Researcher: The target is the beta-lactamase hydrolase-like protein phosphatase-like domain-containing protein.

Its sequence, possibly a single domain, is: MDIRQVDDNYSVSGQIEPDDVRDIAAEGFRTIICNRPDGEGGPEQPEFSEIARVAEKAGLATYYIPVVGGQLTQEDVDAMAAALDEAEGPILGYCRSGARSTNIYGIVQQQKRG

The starting minibinder is: SEEEEEEEKKKYRKIREVLEDIITTIILMIILASSPSGSDSLLRRIYFQMFYNLAAELAELRELLEELRRIRRRRRQ

Folding the sequences together gives this model.
């Protein structure tokens, strides 16, 4: 699991597995945000509900805000902004590689400043 | 073989996913770089992370294309 920190409150990674959740919690994360649509990577991709169930048992909040690769929408940005305002940090966002989770965060932050 | 055909189809799917992510990253880097807030220190850090993500995505694409070429070569024998 390759976690990359974006700022004091937000980090990103590629696809996580249910077994990673214990380590994520141990590192101090309080919230996981999934930006990868279920089914995108085929049958080997864990379903969000499976990760969410394990995360909730570990005391972590979860959000499902899928972003289709190549098709980021303002609705996605608005949902992400709302989740970021509500969520207890530190927050881990993930998708296939972490790129979409980085990108949507950047757009949210840009829109807050403009 | 059926295994080789399935392997090739999986490789094409992975290549498509990486290409879509590369395109998204480039478009959003251009948007962020064109913003009036482009001098903000957090936004600059995010921009650099997007650049590193792009480099990683391009390296991933190159590896997938090399693997695809090997699969196709084997299937032609």

Modeller: All structures and binding outcomes here are computational predictions, not measurements.

Researcher: In the binder's first helix, Leu32 rests against the target's Gln110. In which direction does swapping leucine 32 to isoleucine push binding?

Modeller: Nowhere; predicted binding stays put, so the starting design remains the incumbent. Ile32 lies against the target's Gly106 and Ile107 instead, apparently an even trade between equally large hydrophobic side chains.

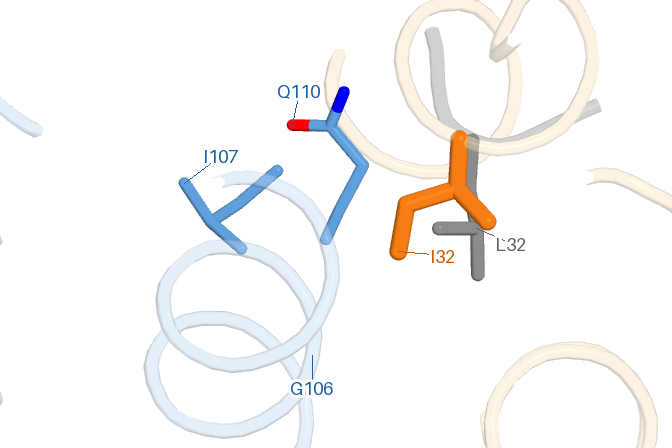
Leucine 32 to isoleucine, with the old side chain gray, the new one orange, and target residues Gly106, Ile107 and Gln110 blue. Here and below, any dashes link polar atoms that lie close in one sampled model; only those that persist from model to model count as bonds in the text.

Researcher: Glu57, in the binder's second helix, only grazes the target's Arg96, Ser97 and Ala99. If the incumbent acquires glutamate 57 to aspartate, which way would binding move?

Modeller: Upward, the predictions say, and this variant becomes the incumbent. Asp57 forms a salt bridge with the target's Arg96. The shorter side chain probably places the same negative charge more suitably.

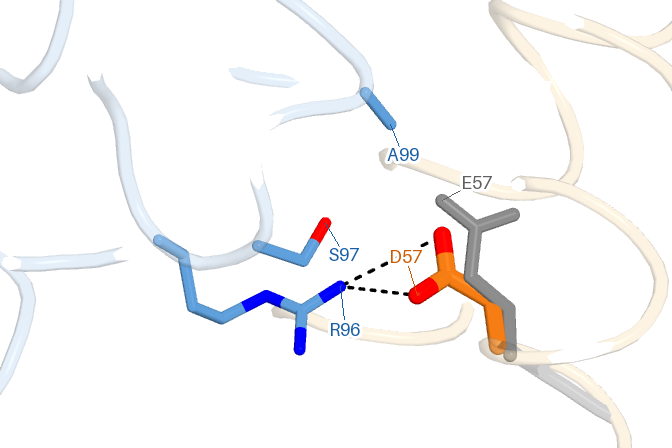
Glutamate 57 to aspartate, beside target residues Arg96, Ser97 and Ala99.

Researcher: Back at the binder's contact with target Gln110, should I expect leucine 32 to alanine to leave binding intact, or change it?

Modeller: Expect a large change for the worse. Ala32 has no stable contact with the target, and binder Asn53 loses its hydrogen bonds to target Arg4 and Thr102. A methyl group seems too small to span the gap.

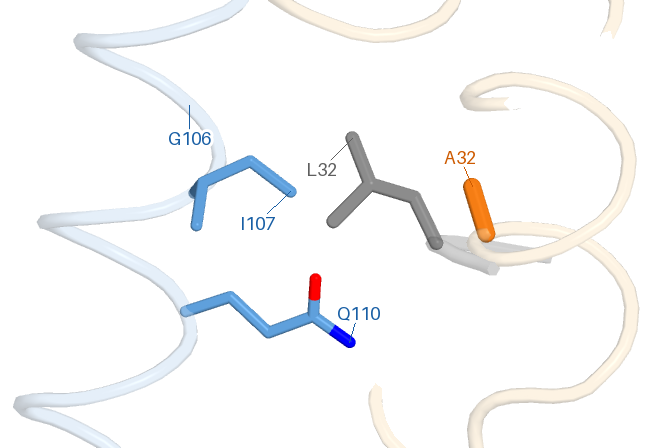
Leucine 32 to alanine, with target residues Gly106, Ile107 and Gln110.

Researcher: Leu43, in the binder's second helix, sits against the target's Gln109, Gln110 and Arg113. Which way does leucine 43 to methionine push binding?

Modeller: Upward in the predictions, so the swap is kept. Met43 touches the same residues, while binder Ser37 gains a hydrogen bond to target Gln110, and binder Asp57 to target Ser97. Longer, more flexible methionine may fit this helical surface more comfortably.

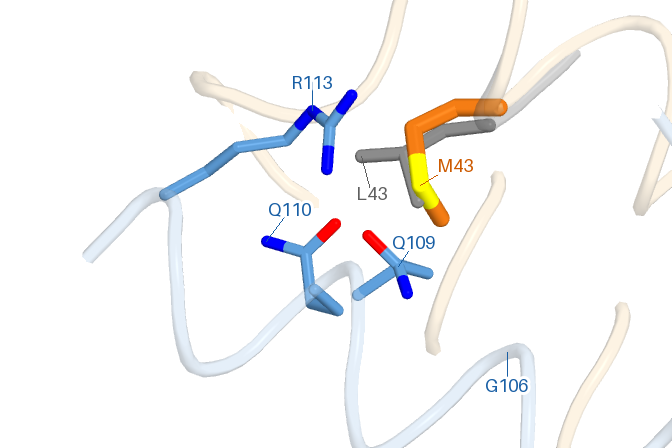
Leucine 43 to methionine, with target residues Gln109, Gln110 and Arg113.

Researcher: Lys14, in the binder's first helix, has no lasting target contact. Supposing the incumbent takes lysine 14 to tyrosine, where would binding go?

Modeller: Probably nowhere; it is predicted to stay flat, and lysine remains. Tyr14 merely brushes the target's Gly41 and Glu44, presumably burying too little of its ring to matter.

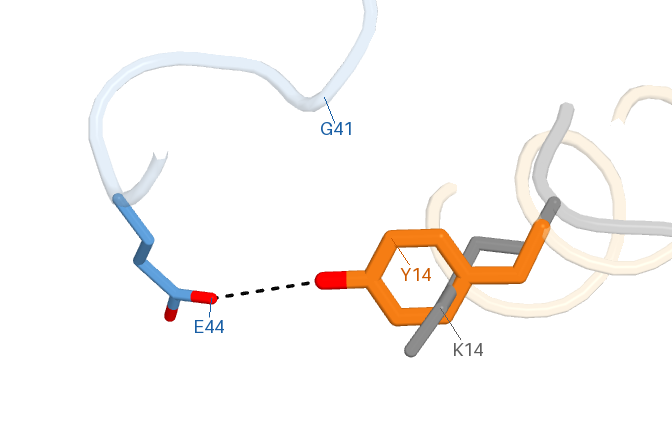
Lysine 14 to tyrosine, near target residues Gly41 and Glu44.

Researcher: Would leucine 32 to threonine, where the binder leans on target Gln110, leave binding intact or change it?

Modeller: Change it, for the worse, as modelled. Thr32 hardly reaches Gln110, and binder Ser37 loses its hydrogen bond to that residue. Taken with alanine and isoleucine, this suggests the position needs hydrophobic bulk that small, polar threonine lacks.

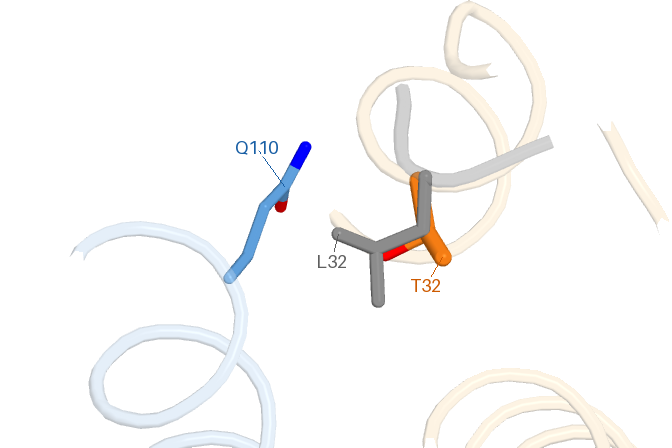
Leucine 32 to threonine, beside target residue Gln110.

Researcher: Ile46, in the binder's second helix, nestles against the target's Tyr105, Gly106 and Gln109. In which direction does isoleucine 46 to valine push binding?

Modeller: In neither; computed binding holds steady, and isoleucine stays. Val46 gives up target Gln109 but still covers Tyr105 and Gly106, while binder Arg45 gains a salt bridge to target Asp8. The remaining nonpolar contact may be enough.

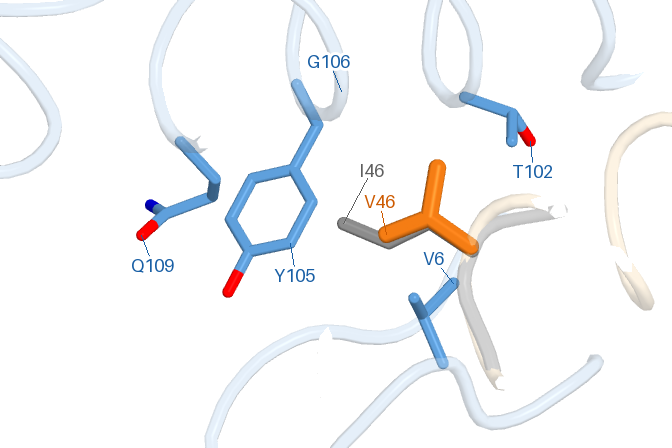
Isoleucine 46 to valine, with target residues Tyr105, Gly106 and Gln109.

Researcher: Further along that binder helix, Glu60 forms a salt bridge with target Arg96. If the incumbent acquires glutamate 60 to aspartate, how would binding move?

Modeller: It is expected to stay flat, so glutamate remains. Asp60 makes the same bridge, suggesting that either acid can reach from here.

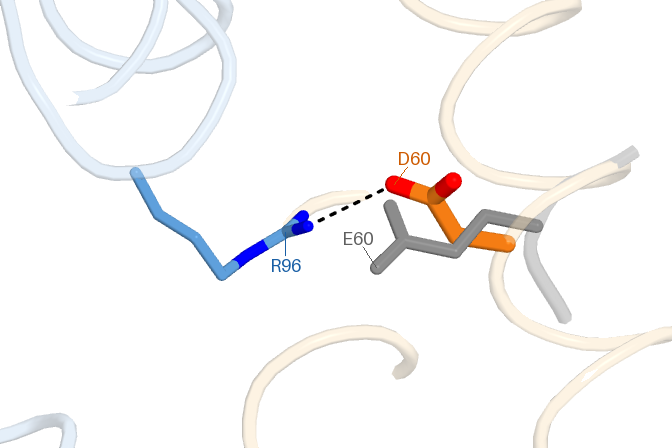
Glutamate 60 to aspartate, beside target residue Arg96.

Researcher: Thr24, in the binder's first helix, lightly touches the target's Gly70 and Asn103. Should I expect threonine 24 to glycine to preserve binding, or change it?

Modeller: Expect a change for the better; this variant is the new incumbent. Gly24 still only skims those residues, but binder Leu28 now presses on target Leu72, and binder Ser35 on target Gln110. Glycine usually destabilizes helices, yet removing the side chain may let the surfaces settle closer.

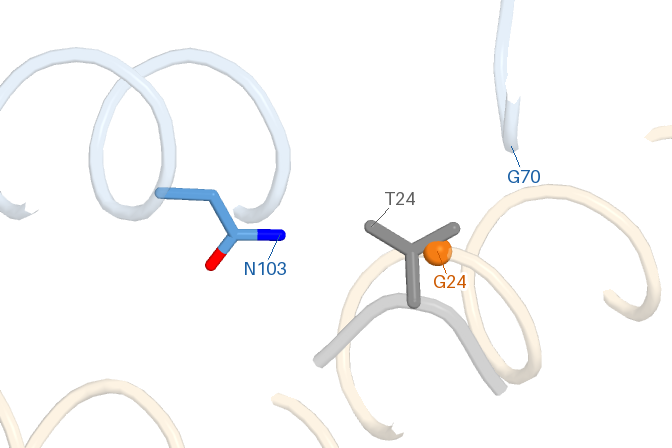
Threonine 24 to glycine, near target residues Gly70 and Asn103.

Researcher: In the same binder helix, Val18 lies against target Arg96. Where does valine 18 to threonine push binding?

Modeller: Nowhere, by prediction, and valine stays. Similarly shaped Thr18 keeps the contact and adds a hydrogen bond to that arginine, which perhaps only repays the cost of taking its hydroxyl out of water.

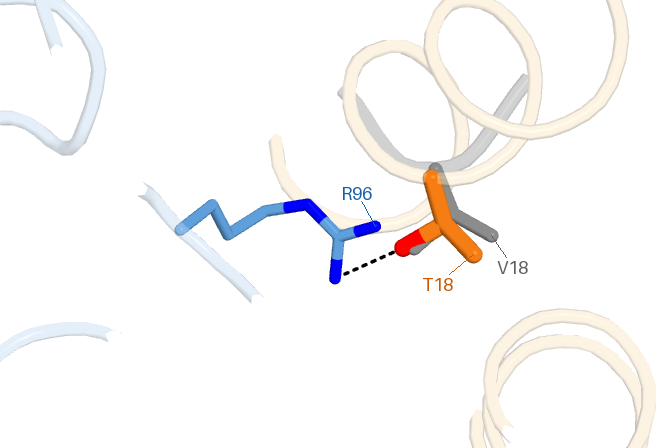
Valine 18 to threonine, beside target residue Arg96.

Researcher: Suppose the incumbent takes isoleucine 46 to glutamine, at its contact with target Tyr105, Gly106 and Gln109. Which way would binding move?

Modeller: Downward, according to the predictions. Gln46 keeps target Gly106 and hydrogen-bonds to the backbone of target Thr102, but its other contacts go, and binder Leu42 and Met43 lose packing too. Since valine is tolerated, a polar amide probably suits this patch less than a branched hydrocarbon.

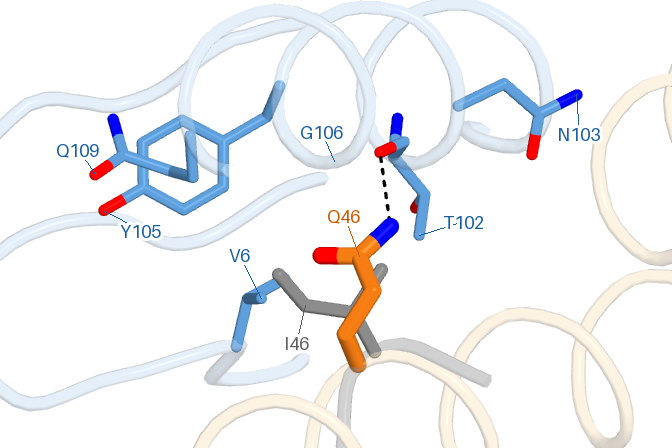
Isoleucine 46 to glutamine, with target residues Thr102, Tyr105, Gly106 and Gln109.

Researcher: Leu42, early in the binder's second helix, touches the target's Asp7 and Gln109. Does leucine 42 to glutamine leave binding intact, or change it?

Modeller: It leaves predicted binding intact, and the incumbent stands. Gln42 hydrogen-bonds to the target's Asp7, Tyr105 and Arg113. Here the amide finds polar partners that seem to make up for the lost packing.

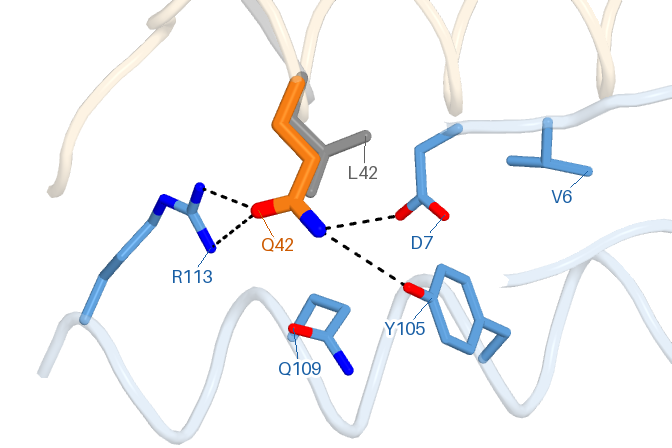
Leucine 42 to glutamine, with target residues Asp7, Tyr105, Gln109 and Arg113.

Researcher: Met50, also in that binder helix, rests on target Asn103. In which direction does methionine 50 to histidine push binding?

Modeller: Sharply downward, as computed. His50 touches target Thr102 and Asn103 and hydrogen-bonds to the latter. However, binder Thr25 loses its own bond to Asn103, while binder Leu28 and Leu32 part from target Leu72 and Ile107, respectively. The rigid ring may disturb the first helix's fit where pliable methionine does not.

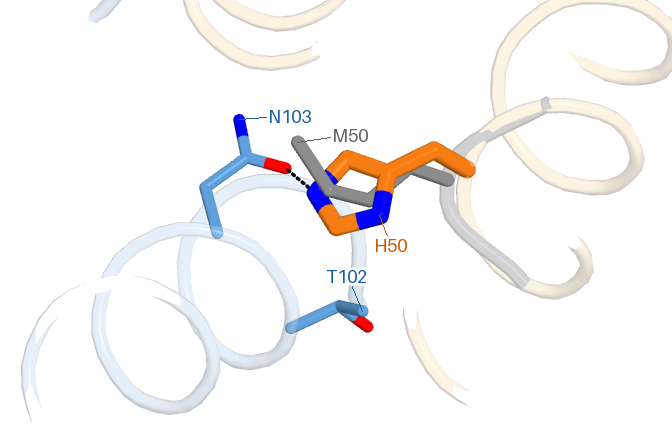
Methionine 50 to histidine, beside target residues Thr102 and Asn103.

Researcher: Asp21, in the binder's first helix, forms salt bridges with target Arg96 and Arg100. If the incumbent acquires aspartate 21 to asparagine, where would binding go?

Modeller: Far downward, the predictions indicate. Asn21 manages a hydrogen bond to target Arg100, but the salt bridges vanish, and binder Val18 comes away from target Arg96. The shape barely changes, so the missing charge is the likely cause.

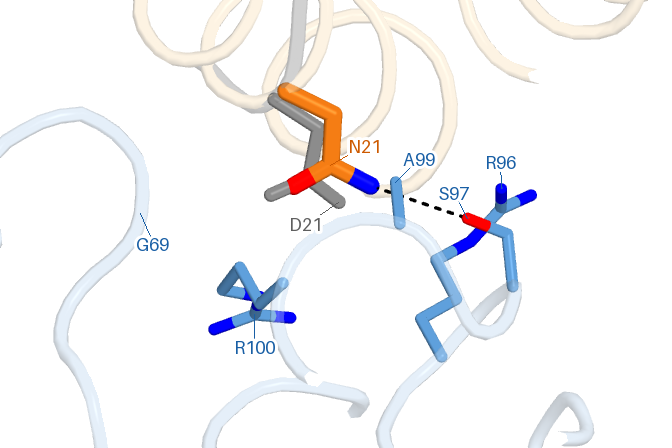
Aspartate 21 to asparagine, with target residues Arg96 and Arg100.

Researcher: A turn away, binder Glu17 pairs with target Arg36 and hydrogen-bonds to the backbone of target Gly41, but sits against the target's like-charged Glu40. Should I expect glutamate 17 to phenylalanine to leave binding intact, or change it?

Modeller: Expect it to stay intact; the incumbent is unchanged. Phe17 retains only the packing on target Glu40. Relief from charge repulsion may offset the lost polar bonds.

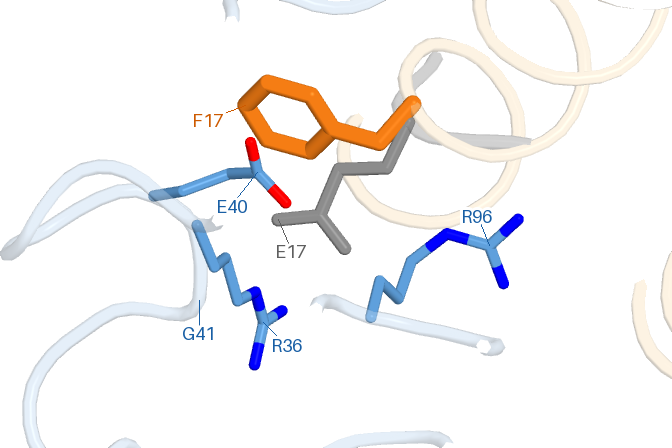
Glutamate 17 to phenylalanine, with target residues Arg36, Glu40 and Gly41.

Researcher: Ser37, in the loop between the binder's helices, touches target Arg113. Which way does serine 37 to arginine push binding?

Modeller: Modelled binding stays put, and serine remains. Arg37 lies against the target's terminal Gly114 instead, probably just exchanging peripheral contacts.

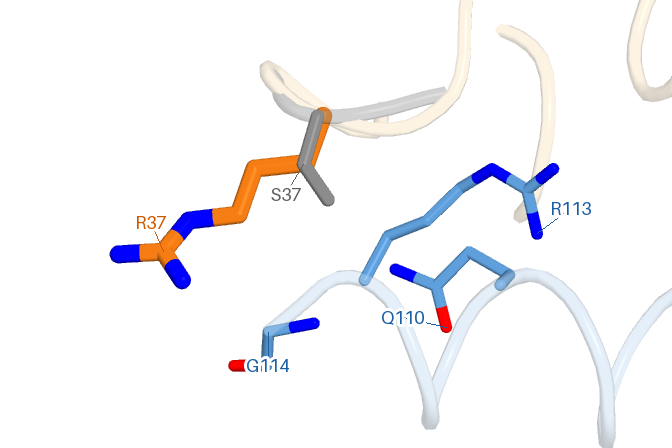
Serine 37 to arginine, near target residues Gln110, Arg113 and Gly114.

Researcher: Suppose the incumbent takes glutamate 17 to aspartate, where it meets target Arg36, Glu40 and Gly41. How would binding move?

Modeller: Probably not at all; the prediction is flat, so glutamate stays. Asp17 loses the salt bridge and backbone bond yet remains near target Glu40's negative charge. The contacts don't explain why that is tolerated.

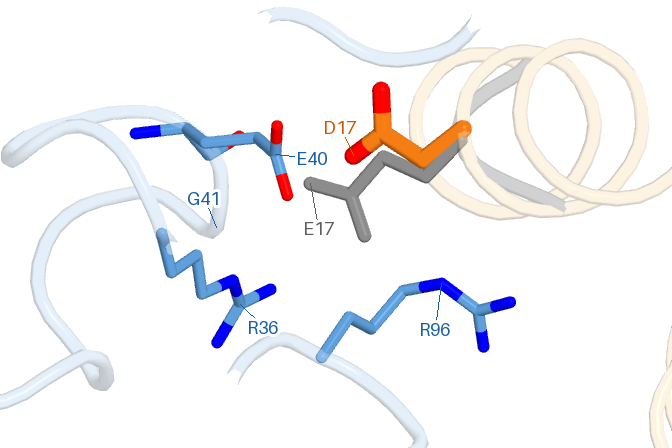
Glutamate 17 to aspartate, with target residues Arg36, Glu40 and Gly41.

Researcher: Would aspartate 21 to tyrosine, at the binder's bridges to target Arg96 and Arg100, preserve binding or change it?

Modeller: Change it, much for the worse, by prediction. The variant cannot be placed reliably on the target, so its contacts are unknown. A bulky neutral ring presumably cannot replace a compact acid.

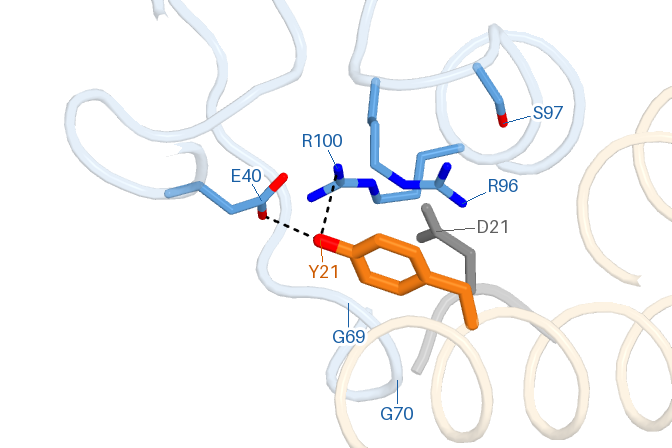
Aspartate 21 to tyrosine, with target residues including Arg96 and Arg100.

Researcher: In which direction does aspartate 21 to arginine, facing those same target arginines, push binding?

Modeller: Steeply downward in the predictions, again without a trustworthy bound arrangement. Besides removing the acid, the swap brings a positive charge that the target's arginines would likely repel.

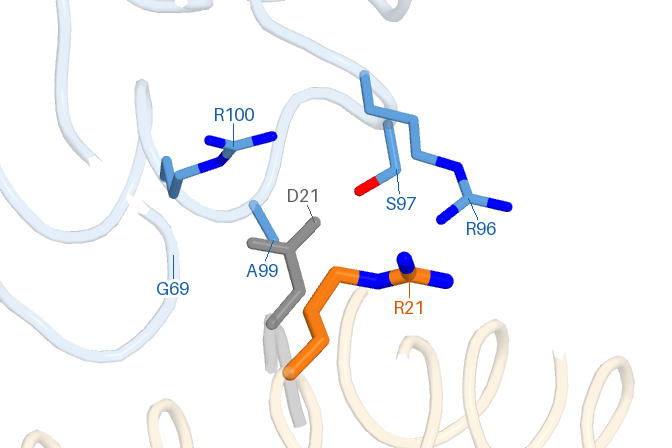
Aspartate 21 to arginine, with target residues including Arg96 and Arg100.

Researcher: Which design is best overall?

Modeller: The incumbent carrying glutamate 57 to aspartate, leucine 43 to methionine and threonine 24 to glycine. It is predicted to bind far better than the start, with a confidently modelled interface.

Its sequence is: SEEEEEEEKKKYRKIREVLEDIIGTIILMIILASSPSGSDSLMRRIYFQMFYNLAADLAELRELLEELRRIRRRRRQ

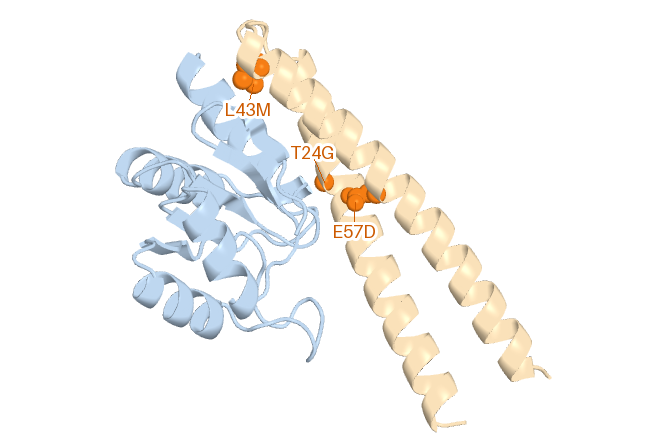
The whole final complex, with the target pale blue, the binder pale orange and the side chains that differ from the start as orange spheres.

Researcher: What does this target want from a binder?

Modeller: The predictions favor acids facing the target's Arg96 and Arg100. Binder Asp21 is central, since every replacement tried fares far worse. At binder position 57 aspartate beats glutamate, while either serves at 60.

Along the target helix from Asn103 to Arg113, they favor well-fitted hydrophobic side chains on the binder: leucine or isoleucine at 32, isoleucine or valine at 46, and methionine at 43 and 50. Binder Leu28 also packs there, though it is never varied. Glycine is preferred to threonine at 24, possibly to allow a close approach. Binder positions 14, 17, 18, 37 and 42 accept the swaps tried without benefit.

The predictions argue against removing the negative charge at 21, shrinking 32, or putting glutamine at 46 or histidine at 50, where a new hydrogen bond comes with lost packing nearby.